# Mutations in a minibinder designed against the DDX41 helicase C-terminal domain

The target was the helicase C-terminal domain of the human probable ATP-dependent RNA helicase DDX41.

Target sequence: DVIQEVEYVKEEAKMVYLLECLQKTPPPVLIFAEKKADVDAIHEYLLLKGVEAVAIHGGKDQEERTKAIEAFREGKKDVLVATDVASKGLDFPAIQHVINYDMPEEIENYVHRIGRTGRSGNTGIATTFINKACDESVLMDLKALLLEAKQKVPPVLQVLH

Starting sequence of the 90-residue minibinder: EEFDEALEELLEEIEAEREERRKRGWMPRRTFRKLWRHQKKDVRALFREMRRAGFSREEALAIIKEFSKSDRFMANVFLLREELEAAAAQ

Backbone model:
Amino acid sequence: DVIQEVEYVKEEAKMVYLLECLQKTPPPVLIFAEKKADVDAIHEYLLLKGVEAVAIHGGKDQEERTKAIEAFREGKKDVLVATDVASKGLDFPAIQHVINYDMPEEIENYVHRIGRTGRSGNTGIATTFINKACDESVLMDLKALLLEAKQKVPPVLQVLH
Amino acid sequence: EEFDEALEELLEEIEAEREERRKRGWMPRRTFRKLWRHQKKDVRALFREMRRAGFSREEALAIIKEFSKSDRFMANVFLLREELEAAAAQ
Repeated sequence: DVIQEVEYVKEEAKMVYLLECLQKTPPPVLIFAEKKADVDAIHEYLLLKGVEAVAIHGGKDQEERTKAIEAFREGKKDVLVATDVASKGLDFPAIQHVINYDMPEEIENYVHRIGRTGRSGNTGIATTFINKACDESVLMDLKALLLEAKQKVPPVLQVLH
Repeated sequence: EEFDEALEELLEEIEAEREERRKRGWMPRRTFRKLWRHQKKDVRALFREMRRAGFSREEALAIIKEFSKSDRFMANVFLLREELEAAAAQ
């Protein structure tokens, strides 16, 4: 079972708010971002702030990827930052919180991302950052999905058709 | 750089509230202390910037206290600092 939270967050405030989100829930936490560069920027930011984080994306070699995955799976690192592609085929038990640093371009990717939590009879939390840069079409899909799942629809989405 | 006793007292109150939330959020105490140390510097900077922009001391403290009650505390601090910097550059 997944509690789906959607928050309006201006692009420039995303990293600061991400850090606050991490203070609210226990690890392990999975953070998704669309761009490899954003994954690296988030990872660096978290390390500078003292958060135990690892990152994976297609730009990392296999050895780096394997080390990151094992460290996260073993609980040695609290947070994994990833792109959708880099996370395919990976399964991590007991994810407490999925954070979508940005809304994916396709609603199917949103569903796959949030499905990484709320497993084995546990309730998980998925938090998604949206703002004016998001395409209205995917936001319309998100609104429909939230309504179908009887989740809270934030005001910024309520005004869409 | 400037020390303000009323601001430091407010920061101590905020720290106590954040420690209570840390207990629910499972963050290790060591990590919390490192993060809060950095966050205090940003709050102090906002206070100074608000004072330079003409806010009274009491107004600045009230705004920071109100921000501290929100899930978006530091995001609001960051955004107001951005607005004050933009206004000062005018």

All structures and binding effects described here were computed predictions, and none was measured.

## 1. Asn76→Asp

The binder mutation Asn76→Asp left predicted binding essentially unchanged. It placed a negative charge on helix 4 while preserving side-chain size. Neither sequence could be positioned reliably on the target, so there were no contacts to compare. The starting design remained the template, meaning the best design so far, from which the next mutant was made and against which it was judged.

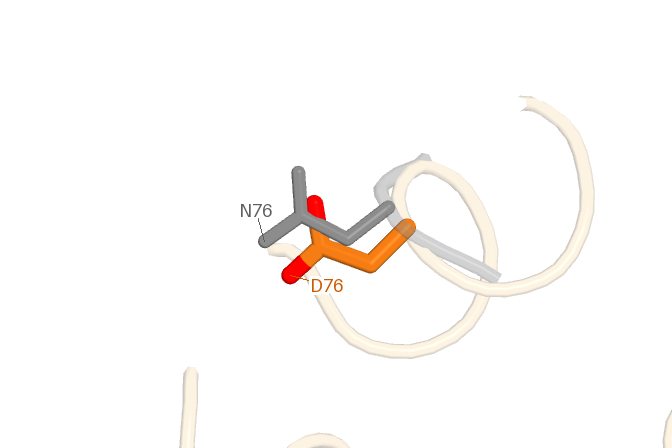
Asn76→Asp, with no target residue near enough to be drawn; close-ups show the old side chain in gray, the new one in orange and target residues in blue. Here and below, any dashes link polar atoms that lie close in one sampled model; the discussion ignores those that don't recur across predictions.

## 2. Arg72→Phe and Phe78→Ser

Combining Arg72→Phe with Phe78→Ser was predicted to weaken binding. A loop exchanged a positive charge for an aromatic ring, while helix 4 exchanged a ring for a small polar group. The binding mode stayed uncertain, and the decline could not be assigned to either mutation. Neither was kept.

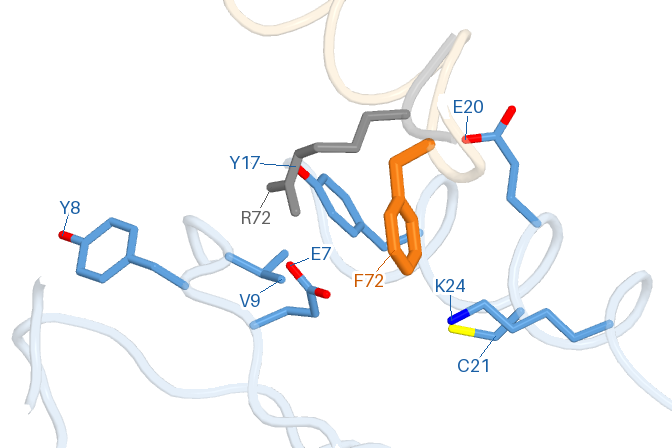
Arg72→Phe, shown with target residues including Glu7, Tyr8, Tyr17 and Glu20.

## 3. Trp26→Tyr and Phe78→Lys

The mutant carrying Trp26→Tyr and Phe78→Lys was a poorer predicted binder and was set aside. Loop position 26 remained aromatic, whereas position 78 became charged and flexible. The latter was the sharper chemical change, but no dependable model of the complex was available to show which mattered.

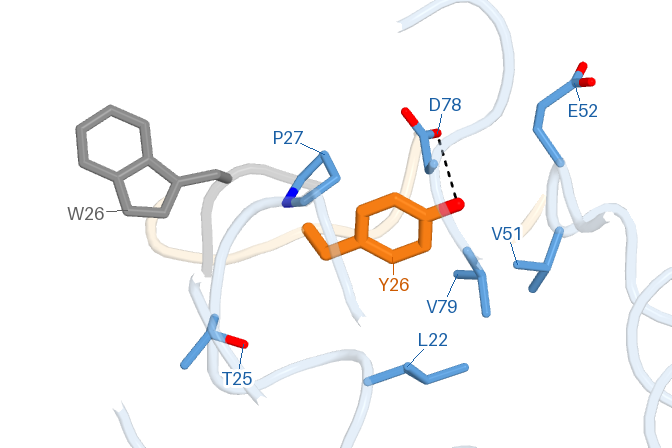
Trp26→Tyr, with target residues including Leu22, Thr25, Pro27 and Val51.

## 4. Arg24→Ala and Phe78→His

Together, Arg24→Ala in helix 1 and Phe78→His in helix 4 were predicted to diminish binding, so the template stood. Again, no contacts could be trusted. Serine, lysine and histidine at position 78 had now all accompanied a decline, suggesting that the hydrophobic phenyl ring was useful, although each had come with a second mutation.

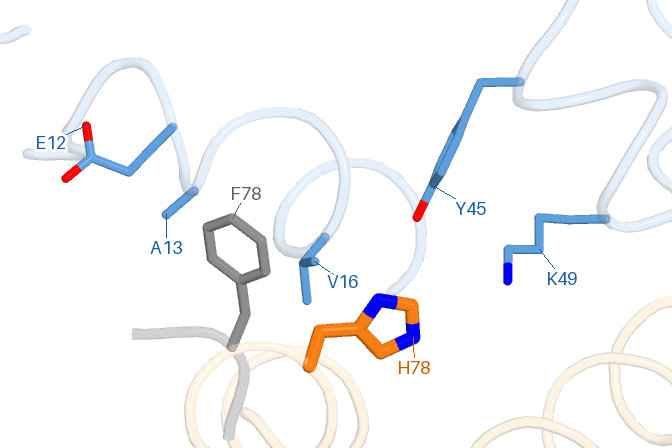
Phe78→His, with target Glu12, Ala13, Val16, Tyr45 and Lys49.

## 5. Arg21→Lys and Glu82→Gln

With Arg21→Lys and Glu82→Gln, the design was predicted to bind slightly better, and it became the template. The binder now adopted a credible position on the target. Its Gln82, in helix 4, rested against target Glu12, while its Lys21, in helix 1, made no persistent contact. Removing a negative charge beside a target glutamate may have relieved repulsion, but the two mutations were not tested separately.

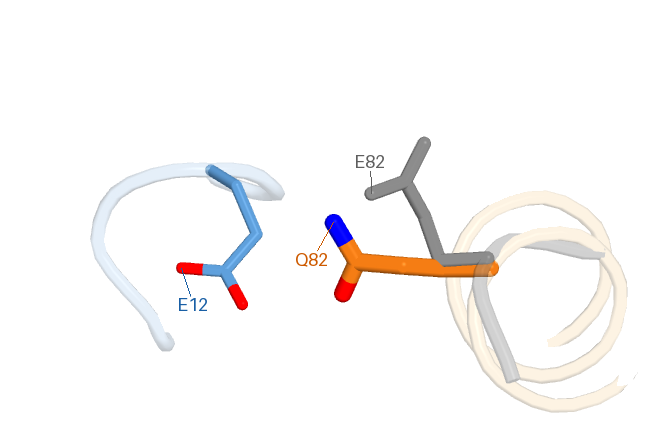
Glu82→Gln beside target Glu12.

## 6. Phe78→Arg and Gln82→His

Phe78→Arg with Gln82→His made the design less likely to bind, by the model, and both were discarded. In the template, binder Phe78 lay against target Glu12, Ala13 and Val16, and binder Gln82 also met Glu12. The mutant had no well-defined placement. Alanine and valine offer a nonpolar surface that should suit a phenyl ring better than a charged group. This inference also fitted the earlier polar replacements of Phe78, though His82 may have contributed here.

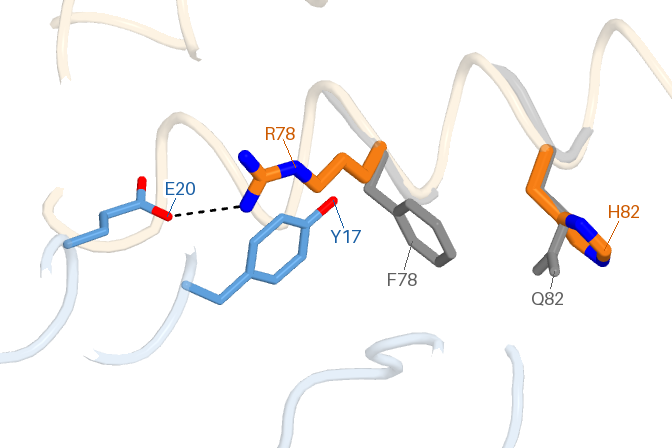
Phe78→Arg and Gln82→His, with the old binder superimposed on the new pose and target Tyr17 and Glu20 drawn.

## 7. Met74→Leu and Gln82→Met

The helix 4 mutations Met74→Leu and Gln82→Met made no appreciable difference to predicted binding, and the template was retained. Binder Met74 had leaned on target Glu20 and hydrogen-bonded to it through the backbone, an interaction that leucine could in principle preserve. However, the mutant's orientation was uncertain, so contacts could not explain the neutral result.

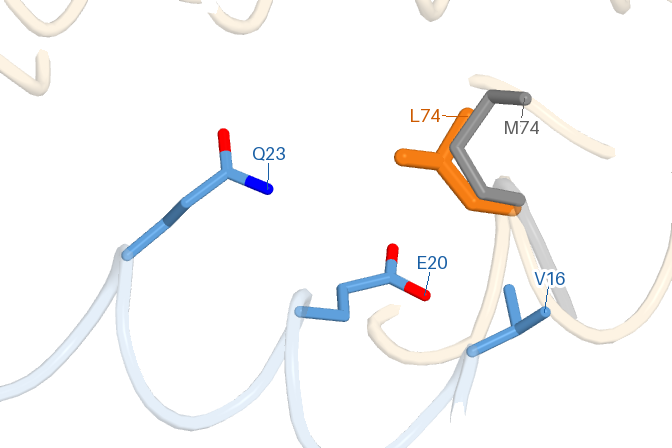
Met74→Leu, with target Val16, Glu20 and Gln23.

## 8. Leu35→Ile and Ala75→Val

Leu35→Ile and Ala75→Val were jointly predicted to strengthen binding, and both entered the template. In helix 2, Leu35 had touched target Leu19, Gln23 and Lys49; isoleucine kept Leu19 and Gln23 but reached Val51 instead of Lys49. In helix 4, Ala75 had met only target Tyr17, whereas valine also reached Val16. Both β-branched side chains thus found additional nonpolar partners, a plausible source of the improvement.

The polar contacts shifted as well. Target Glu20 gained a salt bridge with binder Arg18 and a hydrogen bond with binder Gln39, while losing its bonds to the binder backbone at Phe73 and Met74. Binder Arg72 no longer lay on target Tyr17. Neither mutation could be credited alone for this rearrangement.

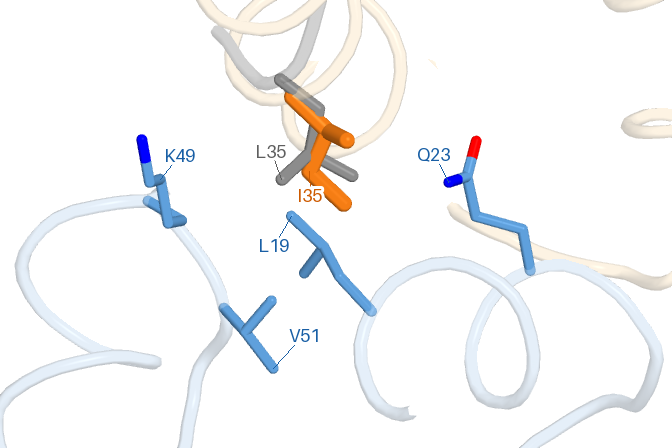
Leu35→Ile among target Leu19, Gln23, Lys49 and Val51.

## 9. Trp26→Gly and Ala88→Arg

The pair Trp26→Gly and Ala88→Arg was predicted to boost binding greatly and was carried forward. Binder Trp26 had rested on target Pro26, whereas glycine only grazed target Thr25, Pro26 and Pro27. The neighbouring binder residue, Met27, gained contact with target Leu22. Removing the bulky ring and freeing the backbone may have let the loop settle its methionine against that leucine. Position 88, in helix 4, had no stable partner on the target before or after, although an indirect effect of the added charge remained possible.

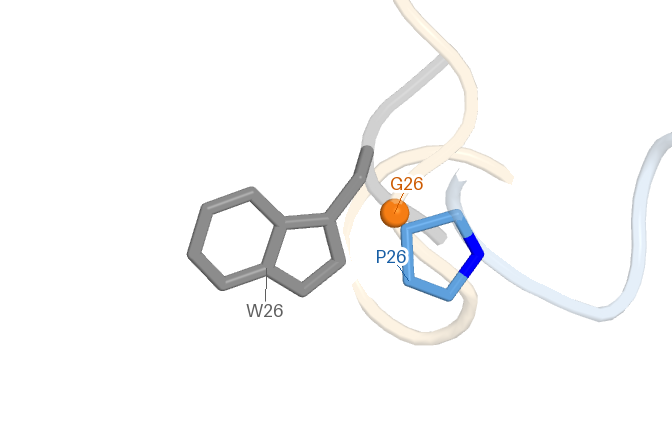
Trp26→Gly beside target Pro26.

## 10. Gly25→Leu and Val75→Tyr

Introducing Gly25→Leu and Val75→Tyr gave a far poorer predicted binder, which was rejected. Gly25, at the end of binder helix 1, had skimmed the target from Gln23 to Pro26, and binder Val75 had fitted against target Val16 and Tyr17. With both residues enlarged, the complex was no longer modelled reliably. Crowding at either site was a reasonable explanation.

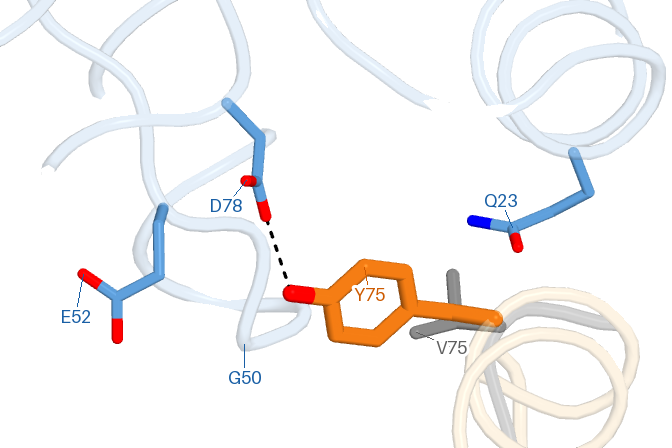
Val75→Tyr, with the old binder superimposed on the new pose and target Gln23, Gly50, Glu52 and Asp78 drawn.

## 11. Arg18→Lys and Asp71→Tyr

The mutant with Arg18→Lys and Asp71→Tyr was predicted to bind worse and was not kept. Arg18, in binder helix 1, had formed a salt bridge with target Glu20 and a hydrogen bond with target Gln23. Lysine retained the charge but merely brushed Gln23. In the binder loop, Asp71 had scarcely reached the target, whereas tyrosine hydrogen-bonded to target Glu7 and lay against Glu7 and Tyr17.

Elsewhere, binder Arg30 gained a salt bridge with target Glu52, and binder Ile35 and Gln39 engaged target Gln23. These additions did not prevent the decline. The reach and broad hydrogen-bonding group of Arg18 may have been worth more, although a cost from Tyr71 could not be excluded.

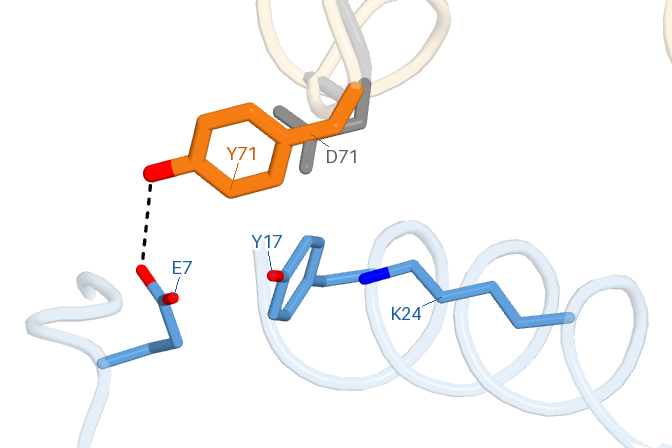
Asp71→Tyr, with target Glu7, Tyr17 and Lys24.

## 12. Glu85→Lys

On its own, Glu85→Lys was predicted to strengthen binding slightly, and the mutant became the template. Neither residue at this helix 4 position made lasting contact with the target, so direct interactions did not account for the gain. The charge reversal might have improved longer-range attraction to acidic target residues such as Glu12.

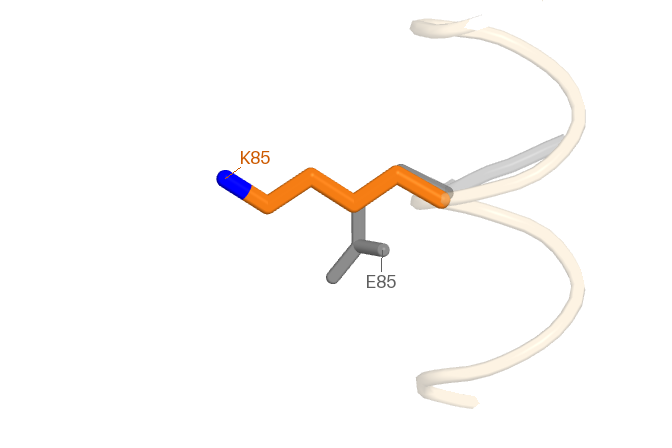
Glu85→Lys, with no target residue close enough to be shown.

## 13. Met27→His

The single mutation Met27→His was predicted to diminish binding sharply, and methionine was retained. From the binder loop, Met27 had nestled against target Leu22 and Gln23. Histidine hydrogen-bonded to the target backbone at Leu22 and Thr25 and touched Gln23 and Thr25, but lost the packing against Leu22. Binder Phe32, Ile35 and Gln39 also gained contacts with target Gln23. The result suggested that a flexible, hydrophobic side chain against Leu22 mattered more than the new hydrogen bonds, which must repay the cost of stripping water from polar groups.

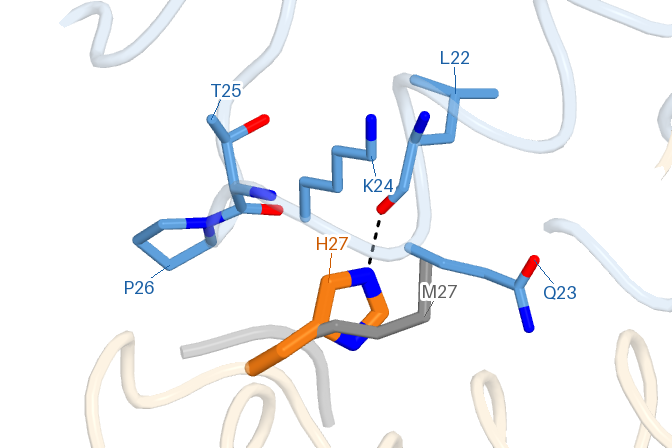
Met27→His beside the target segment from Leu22 to Pro26.

## 14. Gly26→Asp and His38→Trp

By the model, Gly26→Asp with His38→Trp made binding less likely, and the template stayed as it was. In helix 2, Trp38 reproduced the contacts of histidine, bonding to the backbone of target Leu48 and lying along Lys49. Binder Asp26 pressed on target Pro26, as tryptophan once had.

Binder Thr31 traded its packing against target Val51 for a hydrogen bond to target Asp78, and binder Ile35 and Gln39 picked up target Gln23. The salt bridge from binder Arg18 to target Glu20 was lost. A side chain at position 26 may have displaced the binder, though the larger ring at position 38 could also have done so.

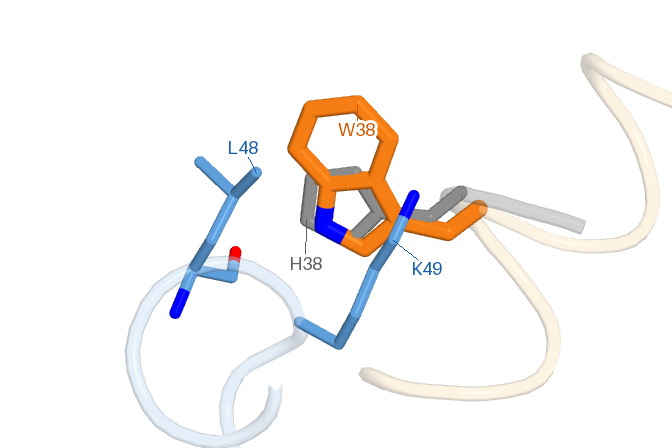
His38→Trp, with target Leu48 and Lys49.

## 15. Gly25→Glu and Val75→Tyr

A mutant bearing Gly25→Glu and Val75→Tyr was predicted to bind much worse and was dropped. Binder Gly25 had lightly touched target Gln23 through Pro26, and binder Val75 had sat against target Tyr17; the mutant found no convincing docking position. Tyr75 had now appeared in two large declines, which made it a suspect. Both mutants had also lost Gly25, however, so the two effects remained inseparable.

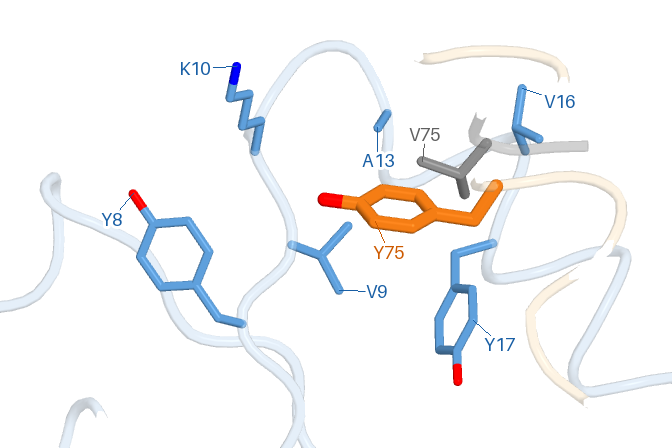
Val75→Tyr, with target residues including Tyr8, Ala13, Val16 and Tyr17.

## 16. Lys34→Leu and Arg72→Tyr

Lys34→Leu together with Arg72→Tyr was predicted to weaken binding, and neither was adopted. Position 34, in helix 2, met target Gly50 with either side chain. Binder Arg72 had made a salt bridge with target Glu7 and a hydrogen bond to the backbone of target Tyr8. Tyrosine replaced these with a hydrogen bond to Glu7 and packing against target Tyr17.

Binder Asp71 gained a salt bridge with target Lys24, while binder Ile35 moved from target Leu19 to Gln23. Loss of the charge pairing at Glu7, or of the nonpolar contact at Leu19, could have explained the decline.

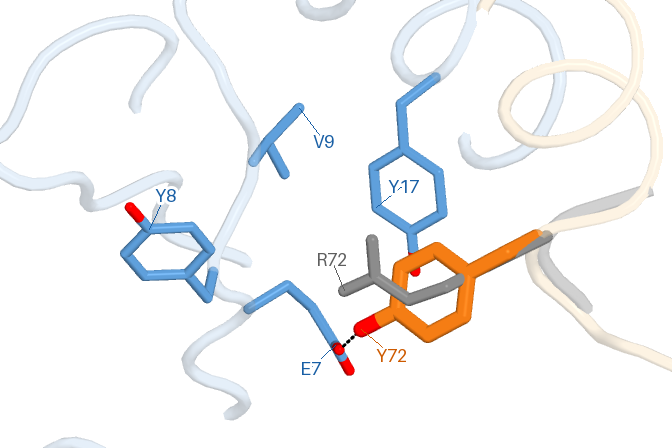
Arg72→Tyr, with target Glu7, Tyr8, Val9 and Tyr17.

## The resulting design and the preferences of the target

The best design overall was mutant 12, a far better predicted binder than the starting sequence, with a confidently modelled interface. It carried Arg21→Lys, Trp26→Gly, Leu35→Ile, Ala75→Val, Glu82→Gln, Glu85→Lys and Ala88→Arg.

Final sequence: EEFDEALEELLEEIEAEREEKRKRGGMPRRTFRKIWRHQKKDVRALFREMRRAGFSREEALAIIKEFSKSDRFMVNVFLLRQELKAARAQ

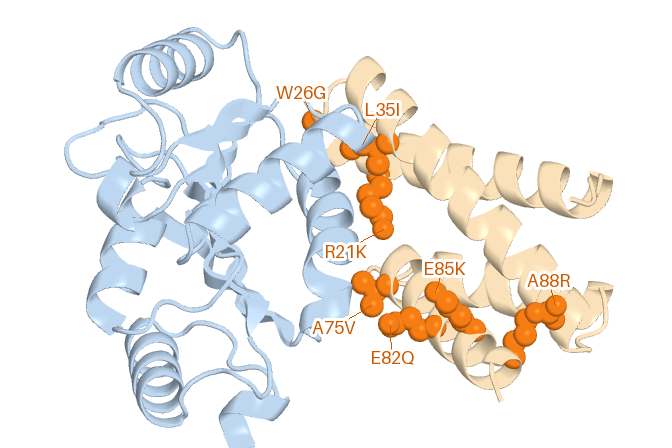
The final complex, with the target in pale blue, the binder in pale orange and side chains that differ from the start as orange spheres.

The predictions favored hydrophobic side chains on two parts of the target. On one, binder Met27 met target Leu22 and Gln23, and binder Ile35 met target Leu19 and Val51. Around them, binder Pro28, Thr31 and Lys34 touched target Pro27, Val51 and Gly50, respectively, while binder His38 bonded to the backbone of target Leu48 and rested on Lys49. On the other, binder Val75 lay against target Tyr17, and binder Phe78 covered target Glu12, Ala13 and Val16.

For the target's acidic residues, the models favored arginine: binder Arg18 paired with Glu20, which also bonded to the backbone of binder Met74, and binder Arg72 paired with Glu7. They also leaned toward glycine at binder positions 25 and 26 and less negative charge late in helix 4.

The clearest change to avoid was histidine in place of binder Met27. Less certainly, because the evidence came from paired mutations, the predictions disfavored polar residues at binder position 78, tyrosine at 75, added side chains at 25 or 26, and replacement of Arg18 or Arg72. New polar contacts were not predicted to help when they came at the expense of the existing hydrophobic packing or arginine salt bridges.